The target was a lipocalin-like domain-containing protein from Sordariomycetidae.

Target sequence: MVNITGIWNLVSFNIYVNGTSVRQPNGPNPLGKAVIMPQYISFHITTPESAVPLPNETRWRNGADHDIAEIARPFVSYCGRWTAAYLGEQLQLTTAIDVSLDPSWKQRPQRRNVSFVEENGRTYMLLMPVSSLAPTNPGEVSVLKWEKEIS

Starting minibinder: MDFKLTPEEIKEFFKLADELKKDPKYGKGFKKNIEIWSKEGDEEKIFIYLTSLLFDHLYGPPDNFA

The two are predicted to dock like this:
């Protein structure tokens, strides 16, 4: 059994073309935490720019609509039950969503291709989309890079 | 999960499972995964795994990513 449990910190979110990063959807310094327990998984991703409190101790929910949108649009948050299994030689992580900021993610399981990199005593988990036939930019490879937190 | 399989999706589910069992590239791994989870009594993992494969087969992978 592949063991992906642990606490993971987001290092980067890059979109590559021919091995060169051409876009960073969450900027150069994304913020992210993944908590993976044997029976449950939780992911939280945002940007430093949107993780700034509103002025005058205004609670997030009491902000102006455009301020709320700037906080919410970059934010990805979901949790659920998971399994990791090989299909052929490709390890895939599948999550059945219980709660998600984007409600459309509950309509079906979410699947990611998974690979691991070991560098200088640190473990990285790379998450990539499963190939799609929907209209996308051909030749682009999206990679979320997660670093395992040392306990 | 907020979804249940329709009767047509259930029919396609069994068809897909039979095809995967026989697939020369994927069949061995597919059967091994089901065997492991069956021995553990973890029906939820079997359901999650199979429904994700079914939906990708029928509708293509989701275009959401993060």
């Amino acid at each position: 059994m592949v063991n992906i449990t642990g606490i993971w910190n987001l290092v980067s979110f890059n979109i590559y073309v021919n091995g060169t990063s051409v876009r960073q959807p969450n900027g150069p310094n994304p913020l992210g935490k993944a908590v993976i327990m044997p029976q449950y998984i939780s992911f939280h991703i945002t940007t430093p720019e949107s993780a700034v409190p509103l002025p005058n101790e205004t609670r997030w929910r009491n902000g102006a609509d455009h301020d709320i949108a700037e906080i919410a649009r970059p934010f990805v948050s979901y949790c659920g039950r998971w399994t990791a299994a090989y299909l052929g030689e490709q390890l895939q992580l599948t999550t059945a969503i219980d709660v998600s900021l984007d409600p459309s993610w509950k309509q079906r399981p979410q699947r990611r291709n998974v690979s691991f990199v070991e560098e200088n005593g640190r473990t990285y988990m790379l998450l990539m989309p499963v190939s799609s036939l929907a209209p996308t930019n051909p030749g682009e490879v999206s990679v979320l890079k997660w670093e395992k937190e040392i306990s | 999960m907020d979804f249940k399989l329709t009767p047509e999706e259930i029919k396609e589910f069994f068809k897909l499972a039979d095809e995967l069992k026989k697939d020369p590239k994927y069949g061995k791994g597919f059967k091994k995964n089901i065997e492991i989870w069956s021995k553990e009594g973890d029906e939820e993992k079997i359901f999650i795994y199979l429904t994700s494969l079914l939906f990708d087969h029928l509708y293509g992978p989701p275009d959401n990513f993060a």

Every structure and effect described here came from a computer model's assessment of the complex, not from measurement.

The first mutant combined M1L and Y26V, and it ranked about level with the starting design, which remained the baseline. The binder's Leu1 lay against the target's Ala96 as methionine had, and Val26, in helix 2, kept tyrosine's contacts with the target's Leu87 and Gly88. Other hydrophobic side chains apparently could do the same jobs.

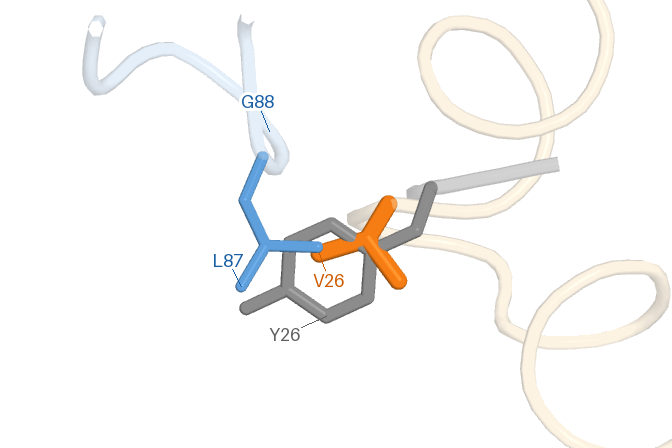
Y26V beside the target's Leu87 and Gly88, with the old side chain in gray, the new one in orange and target residues in blue. These views use one predicted model apiece and draw its polar contacts as dashes; the text goes by what most predictions agree on, which may be fewer bonds.

With S52G and A66I together, predicted binding was far stronger. At the tip of the binder's C-terminal loop, the side chain of Ala66 had rested on the target's Val76. Isoleucine also reached the target's Phe13, Ile45, Trp105 and Leu144, and its backbone hydrogen bond went to Arg112 in place of Tyr78. In helix 3, Gly52 only grazed the target's Pro109, where serine had packed. Better filling of a hydrophobic pocket was a plausible cause, though the glycine may also have helped. Both mutations entered the baseline.

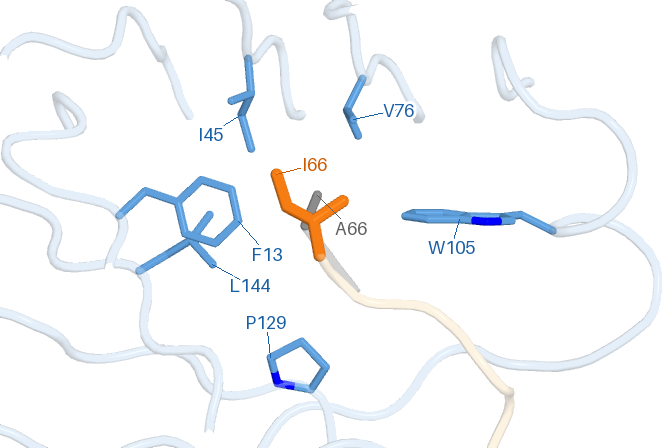
A66I among the target's Phe13, Ile45, Val76, Trp105 and Leu144.

A mutant carrying N33F, D56E and D63S ranked lower and was dropped. In helix 3, Asp56 had formed salt bridges with the target's Arg108 and Arg111, whereas the longer glutamate paired only with Arg111. Phe33 exchanged asparagine's hydrogen bond to the backbone of the target's Tyr86 for nonpolar contacts, and binder position 63 had no steady partner before or after. Either lost polar interaction could have mattered.

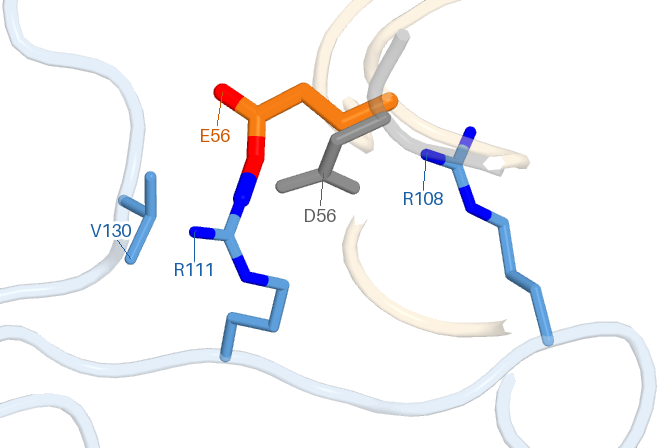
D56E with the target's Arg108, Arg111 and Val130.

D56A alone made the design less likely to bind, by the model, and was not kept. Alanine still touched the target's Arg111 but had no charge to offer it or Arg108. As a single mutation, this was more direct evidence for the value of Asp56, probably because its carboxylate complemented the positive patch.

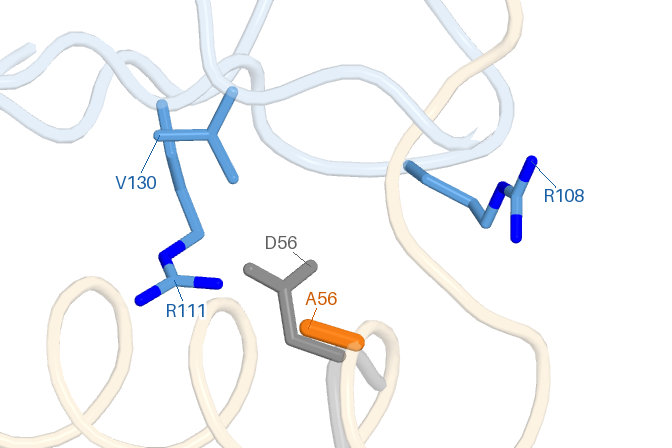
D56A near the target's Arg108, Arg111 and Val130.

I48A, also in helix 3, ranked worse. The binder's Ile48 had spread across the target's Arg81, Thr83, Thr94 and Ala96, while alanine made only glancing contact with that surface. A branched hydrocarbon seemed necessary to span the gap between the binder's helix and the target's strands, and isoleucine stayed.

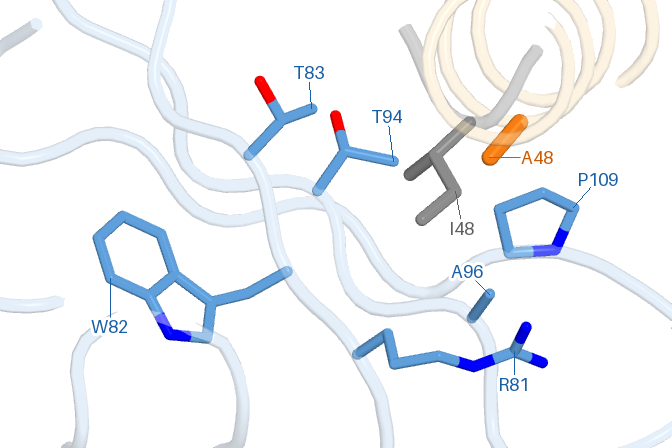
I48A facing the target's Arg81, Thr83, Thr94 and Ala96.

Pairing Y26S with F55Q left predicted binding far weaker, so the baseline stood. Ser26 still met the target's Leu87 but no longer Gly88. In helix 3, Gln55 stayed against the target's Arg108 without the backbone hydrogen bond that Phe55 had made. Replacing aromatic rings with polar groups probably reduced the buried nonpolar surface, although the cost could not be divided between the mutations.

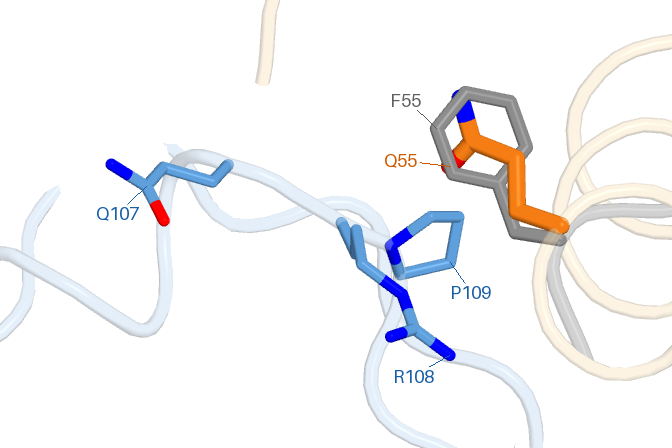
F55Q alongside the target's Gln107, Arg108 and Pro109.

The combination of D56M and F65E ranked lower and was set aside. Met56 lay against the target's Arg111 and Val130 but could not form aspartate's salt bridges. In the binder's C-terminal loop, Glu65 lost phenylalanine's contacts with the target's Phe13 and Pro25. It gained a salt bridge to the target's Arg23 while also approaching the like-charged Glu140, which may have offset the benefit of the new ion pair.

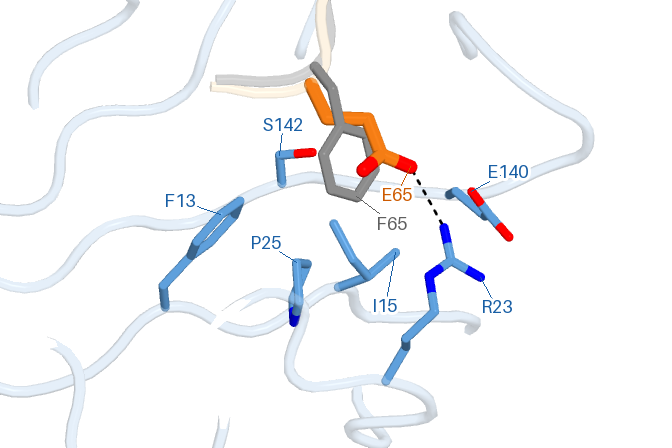
F65E with the target's Phe13, Ile15, Arg23, Pro25 and Glu140.

By the model, the G52E mutant was far less likely to bind. Where glycine had hardly met the target, glutamate pressed on its Thr94, Pro109 and Arg111 and formed salt bridges with Arg108 and Arg111. Elsewhere, however, the binder's Trp37 lost the target's Ala85, and the binder's Ile48 lost Arg81. A long side chain here may have wedged helix 3 out of position despite its attractive local contacts. Gly52 was retained.

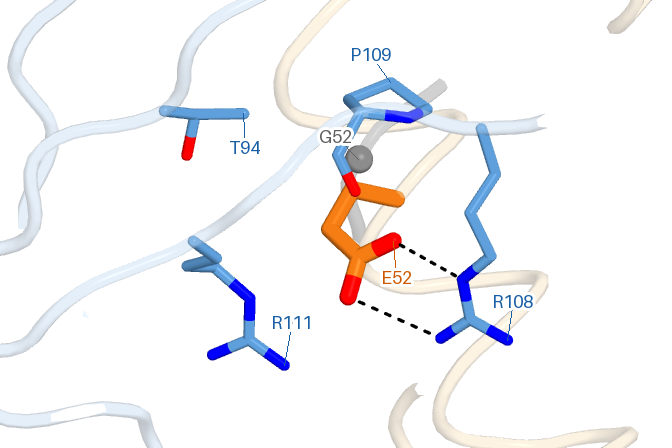
G52E amid the target's Thr94, Arg108, Pro109 and Arg111.

D2E, in the binder's N-terminal loop, left predicted binding essentially unchanged. Glutamate rested on the target's Lys106, which aspartate had only brushed in the baseline. The extra reach with the same charge brought no evident benefit, and the mutation was not adopted.

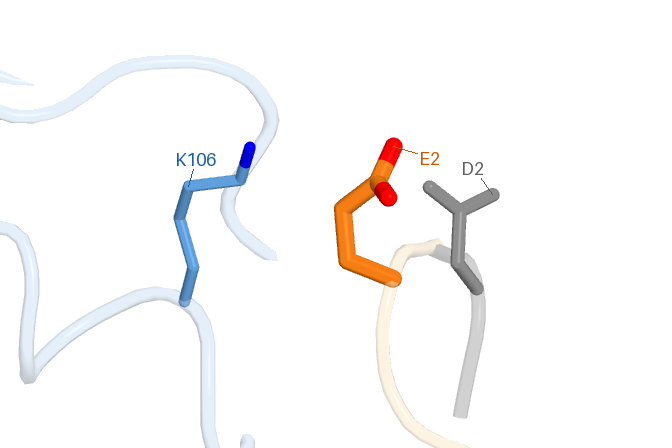
D2E next to the target's Lys106.

K45S, in helix 3, ranked better and became part of the baseline. Lysine had leaned on the target's Thr83, which serine scarcely reached, while the binder's Ile36 and Trp37 gained contact with the target's Met1. Removing a long, positively charged side chain may have let the neighboring helix settle closer, although the local contacts alone did not explain the gain.

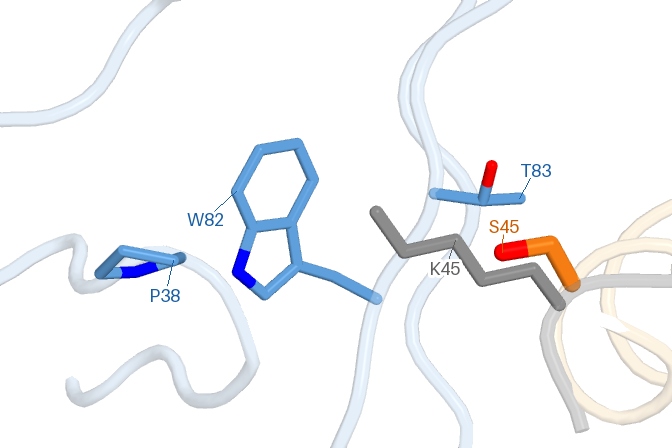
K45S with the target's Pro38, Trp82 and Thr83.

Predicted binding weakened with I36F and I66A, and neither was kept. Phe36, in helix 2, touched the target's Met1 as isoleucine had. Ala66 gave up the close packing against the target's Phe13, Ile45, Val76, Trp105 and Leu144, and the binder's adjacent Asn64 and Phe65 lost hydrogen bonds. This fitted the idea that Ile66 anchored the loop, though position 66 had again not changed alone.

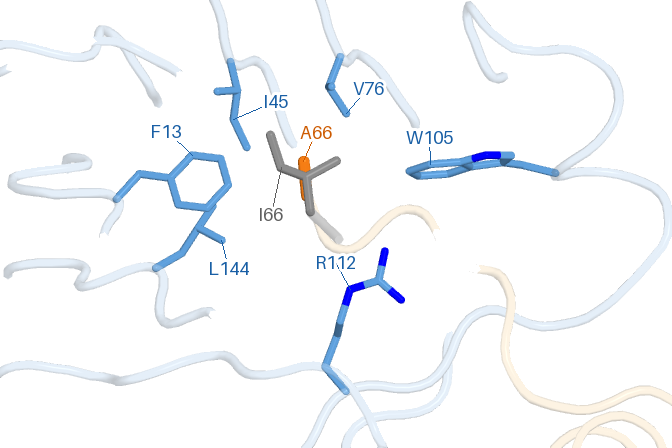
I66A among the target's Phe13, Ile45, Val76, Trp105 and Leu144.

The mutant with Y26L and I48W ranked worse, leaving the baseline intact. Leu26 held the target's Leu87 but not Gly88. Trp48 met the target's Ala96 and Pro109 and left Arg81, Thr83 and Thr94, while the binder's N-terminal residues also lost contacts. Together with I48A, this suggested that position 48 needed a particular size and shape, with the caveat that Leu26 may have contributed.

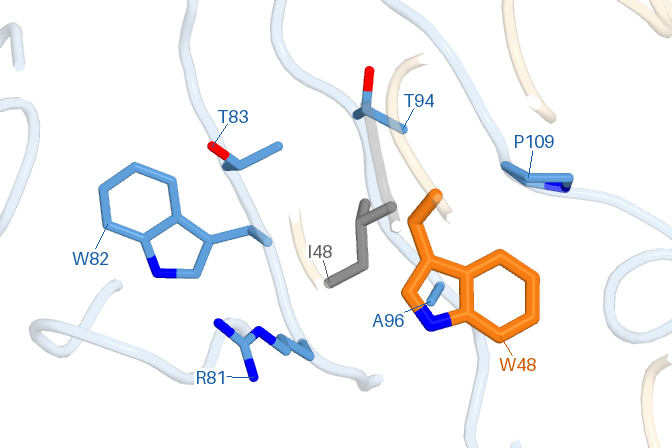
I48W facing the target's Arg81, Thr83, Thr94, Ala96 and Pro109.

W37M with D56Y ranked far lower and was discarded. In helix 2, Trp37 had covered the target's Met1, Thr83 and Ala85, a patch that methionine only skimmed. Tyr56 hydrogen-bonded to the backbone of the target's Arg111 and touched Val130, but the salt bridges were gone. The new contacts apparently could not make up for losing a broad ring and a negative charge together.

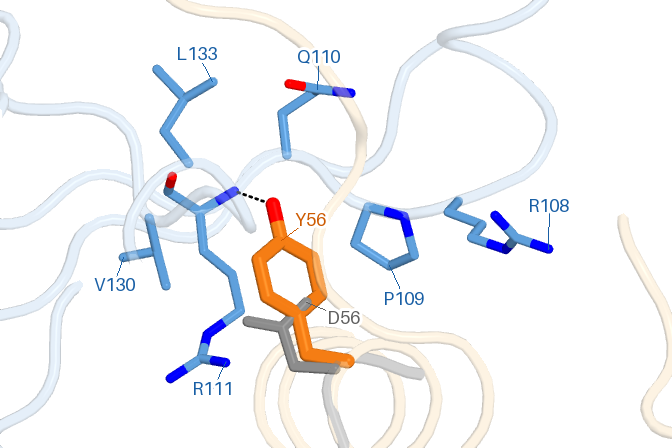
D56Y near the target's Arg108, Arg111 and Val130.

Introducing G29S, I36H and P62S made the design more likely to bind, by the model. Gly29 in helix 2 had lacked a steady partner, whereas serine touched the target's Leu87 and hydrogen-bonded to the backbone of Gly88. His36 preserved the contact with the target's Met1. In the C-terminal loop, Ser62 traded proline's packing against the target's Arg108 for a hydrogen bond to Gln110 and a backbone hydrogen bond to Ser131. The added polar contacts were a reasonable explanation, though no mutation could be credited individually. All three were carried forward.

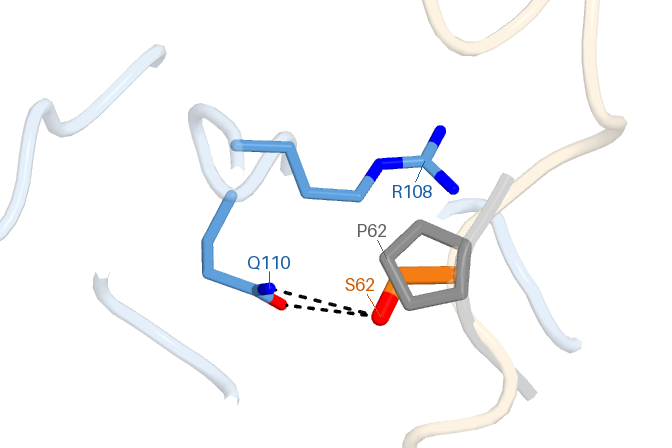
P62S with the target's Arg108 and Gln110.

For W37F plus P61S, predicted binding was far weaker, and the pair was rejected. Phe37 kept the target's Ala85 but lost Thr83. The binder's Pro61 had nestled against the target's Val130, Ser131 and Ala134, where serine offered just a hydrogen bond to the Val130 backbone. Contacts at the binder's N-terminus also fell away. The smaller ring, a more flexible loop or both could have been responsible.

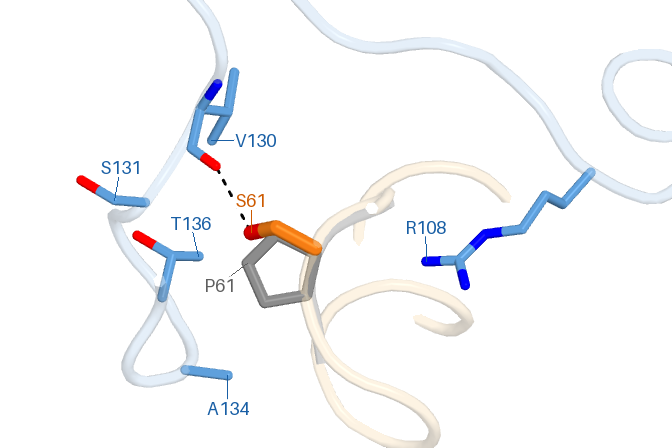
P61S beside the target's Val130, Ser131 and Ala134.

A mutant bearing F3E, S29K and D63R ranked about the same as the baseline and did not replace it. Glu3 gave up phenylalanine's packing along the target's Gln107, Arg108 and Pro109 for a salt bridge to Arg81, and the binder's Asp2 lost its pairing with the target's Lys106. Lys29 kept the hydrogen bond to the target's Gly88 and added a salt bridge to Glu89, while Arg63 made only faint contact. Gains and losses seemed to cancel.

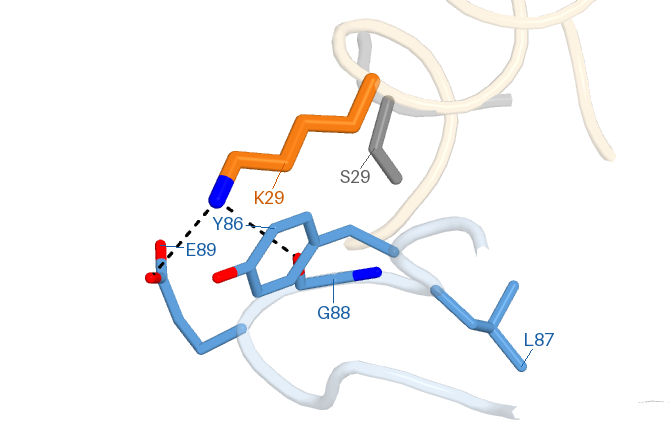
S29K along the target's Tyr86, Leu87, Gly88 and Glu89.

L53Y, in helix 3, ranked lower and was not retained. Tyrosine touched the target's Leu87 as leucine had. The binder's Tyr49 gained contacts, but its Ser29 no longer packed against Leu87 and its His36 lost the target's Met1. The larger ring may have disturbed the seating of helix 2.

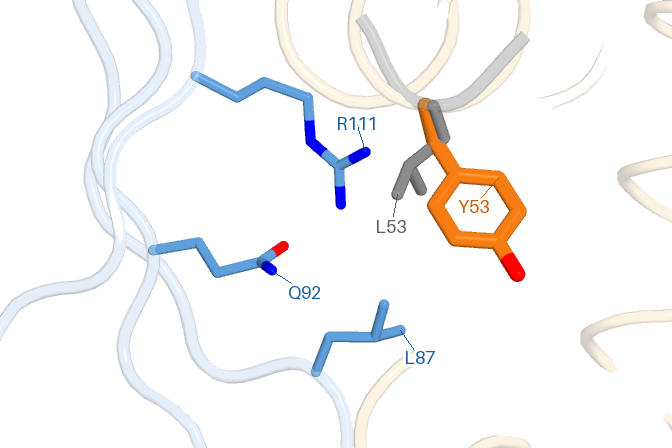
L53Y with the target's Leu87, Gln92 and Arg111.

L53F ranked far worse, so leucine remained. Phenylalanine reached the target's Arg111 as well as Leu87, but the binder's Met1 lost its backbone hydrogen bond to the target's Asp98, and its Phe3 lost the target's Gln107 and Arg108. Both aromatic replacements thus cost contacts elsewhere, suggesting a poor fit for a rigid ring. The contacts did not clearly show why phenylalanine fared worse than tyrosine.

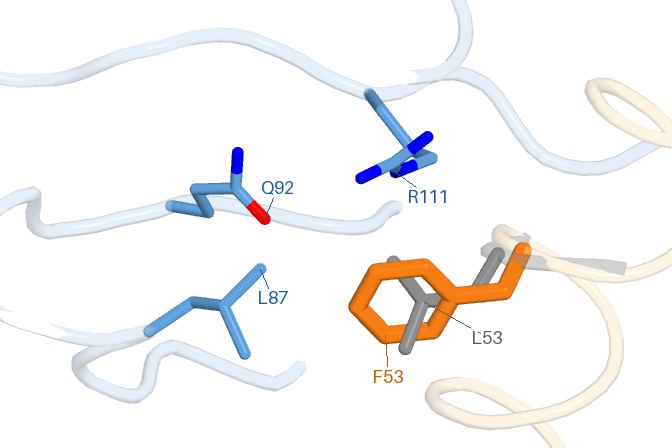
L53F with the target's Leu87, Gln92 and Arg111.

The best design overall carried G29S, I36H, K45S, S52G, P62S and A66I. It ranked far higher than the starting design, and its interface was predicted with confidence.

Final minibinder: MDFKLTPEEIKEFFKLADELKKDPKYGKSFKKNIEHWSKEGDEESIFIYLTGLLFDHLYGPSDNFI

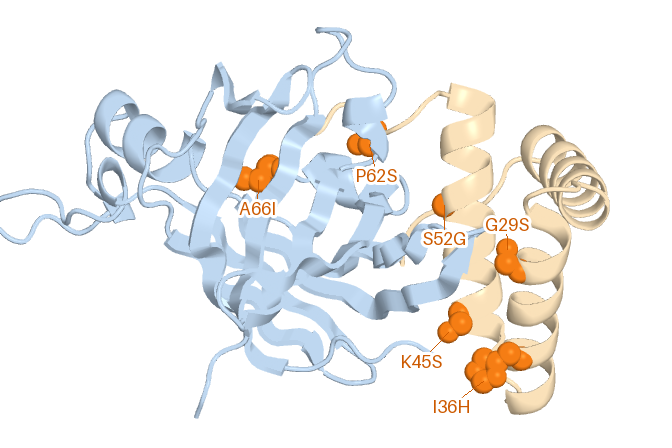
The whole final complex, with the target in pale blue, the binder in pale orange and the side chains that differ from the start as orange spheres.

The predictions favored a binder that laid two helices against the target and extended its C-terminal loop to a hydrophobic pocket. In helix 3, that meant a medium-sized branched residue, Ile48, over the target's Thr83, Thr94 and Ala96, and a short acid, Asp56, paired with the target's Arg108 and Arg111. Small residues were preferred at binder positions 45 and 52, and leucine at 53. Each of these preferences had support from a single mutation.

Combined mutations pointed, less certainly, to a substantial hydrophobic side chain at binder position 66 for the pocket lined by the target's Phe13, Ile45, Val76 and Leu144. They also favored keeping the binder's Trp37, Phe55 and Pro61 for packing, with hydrogen-bonding side chains at 29 and 62. The binder's first three positions were more tolerant.

The changes to avoid, by the model, were removing the charge at binder position 56, shrinking or probably enlarging Ile48, and placing a long side chain at 52 or an aromatic ring at 53. Extra salt bridges brought no predicted gain when they came at the expense of existing packing.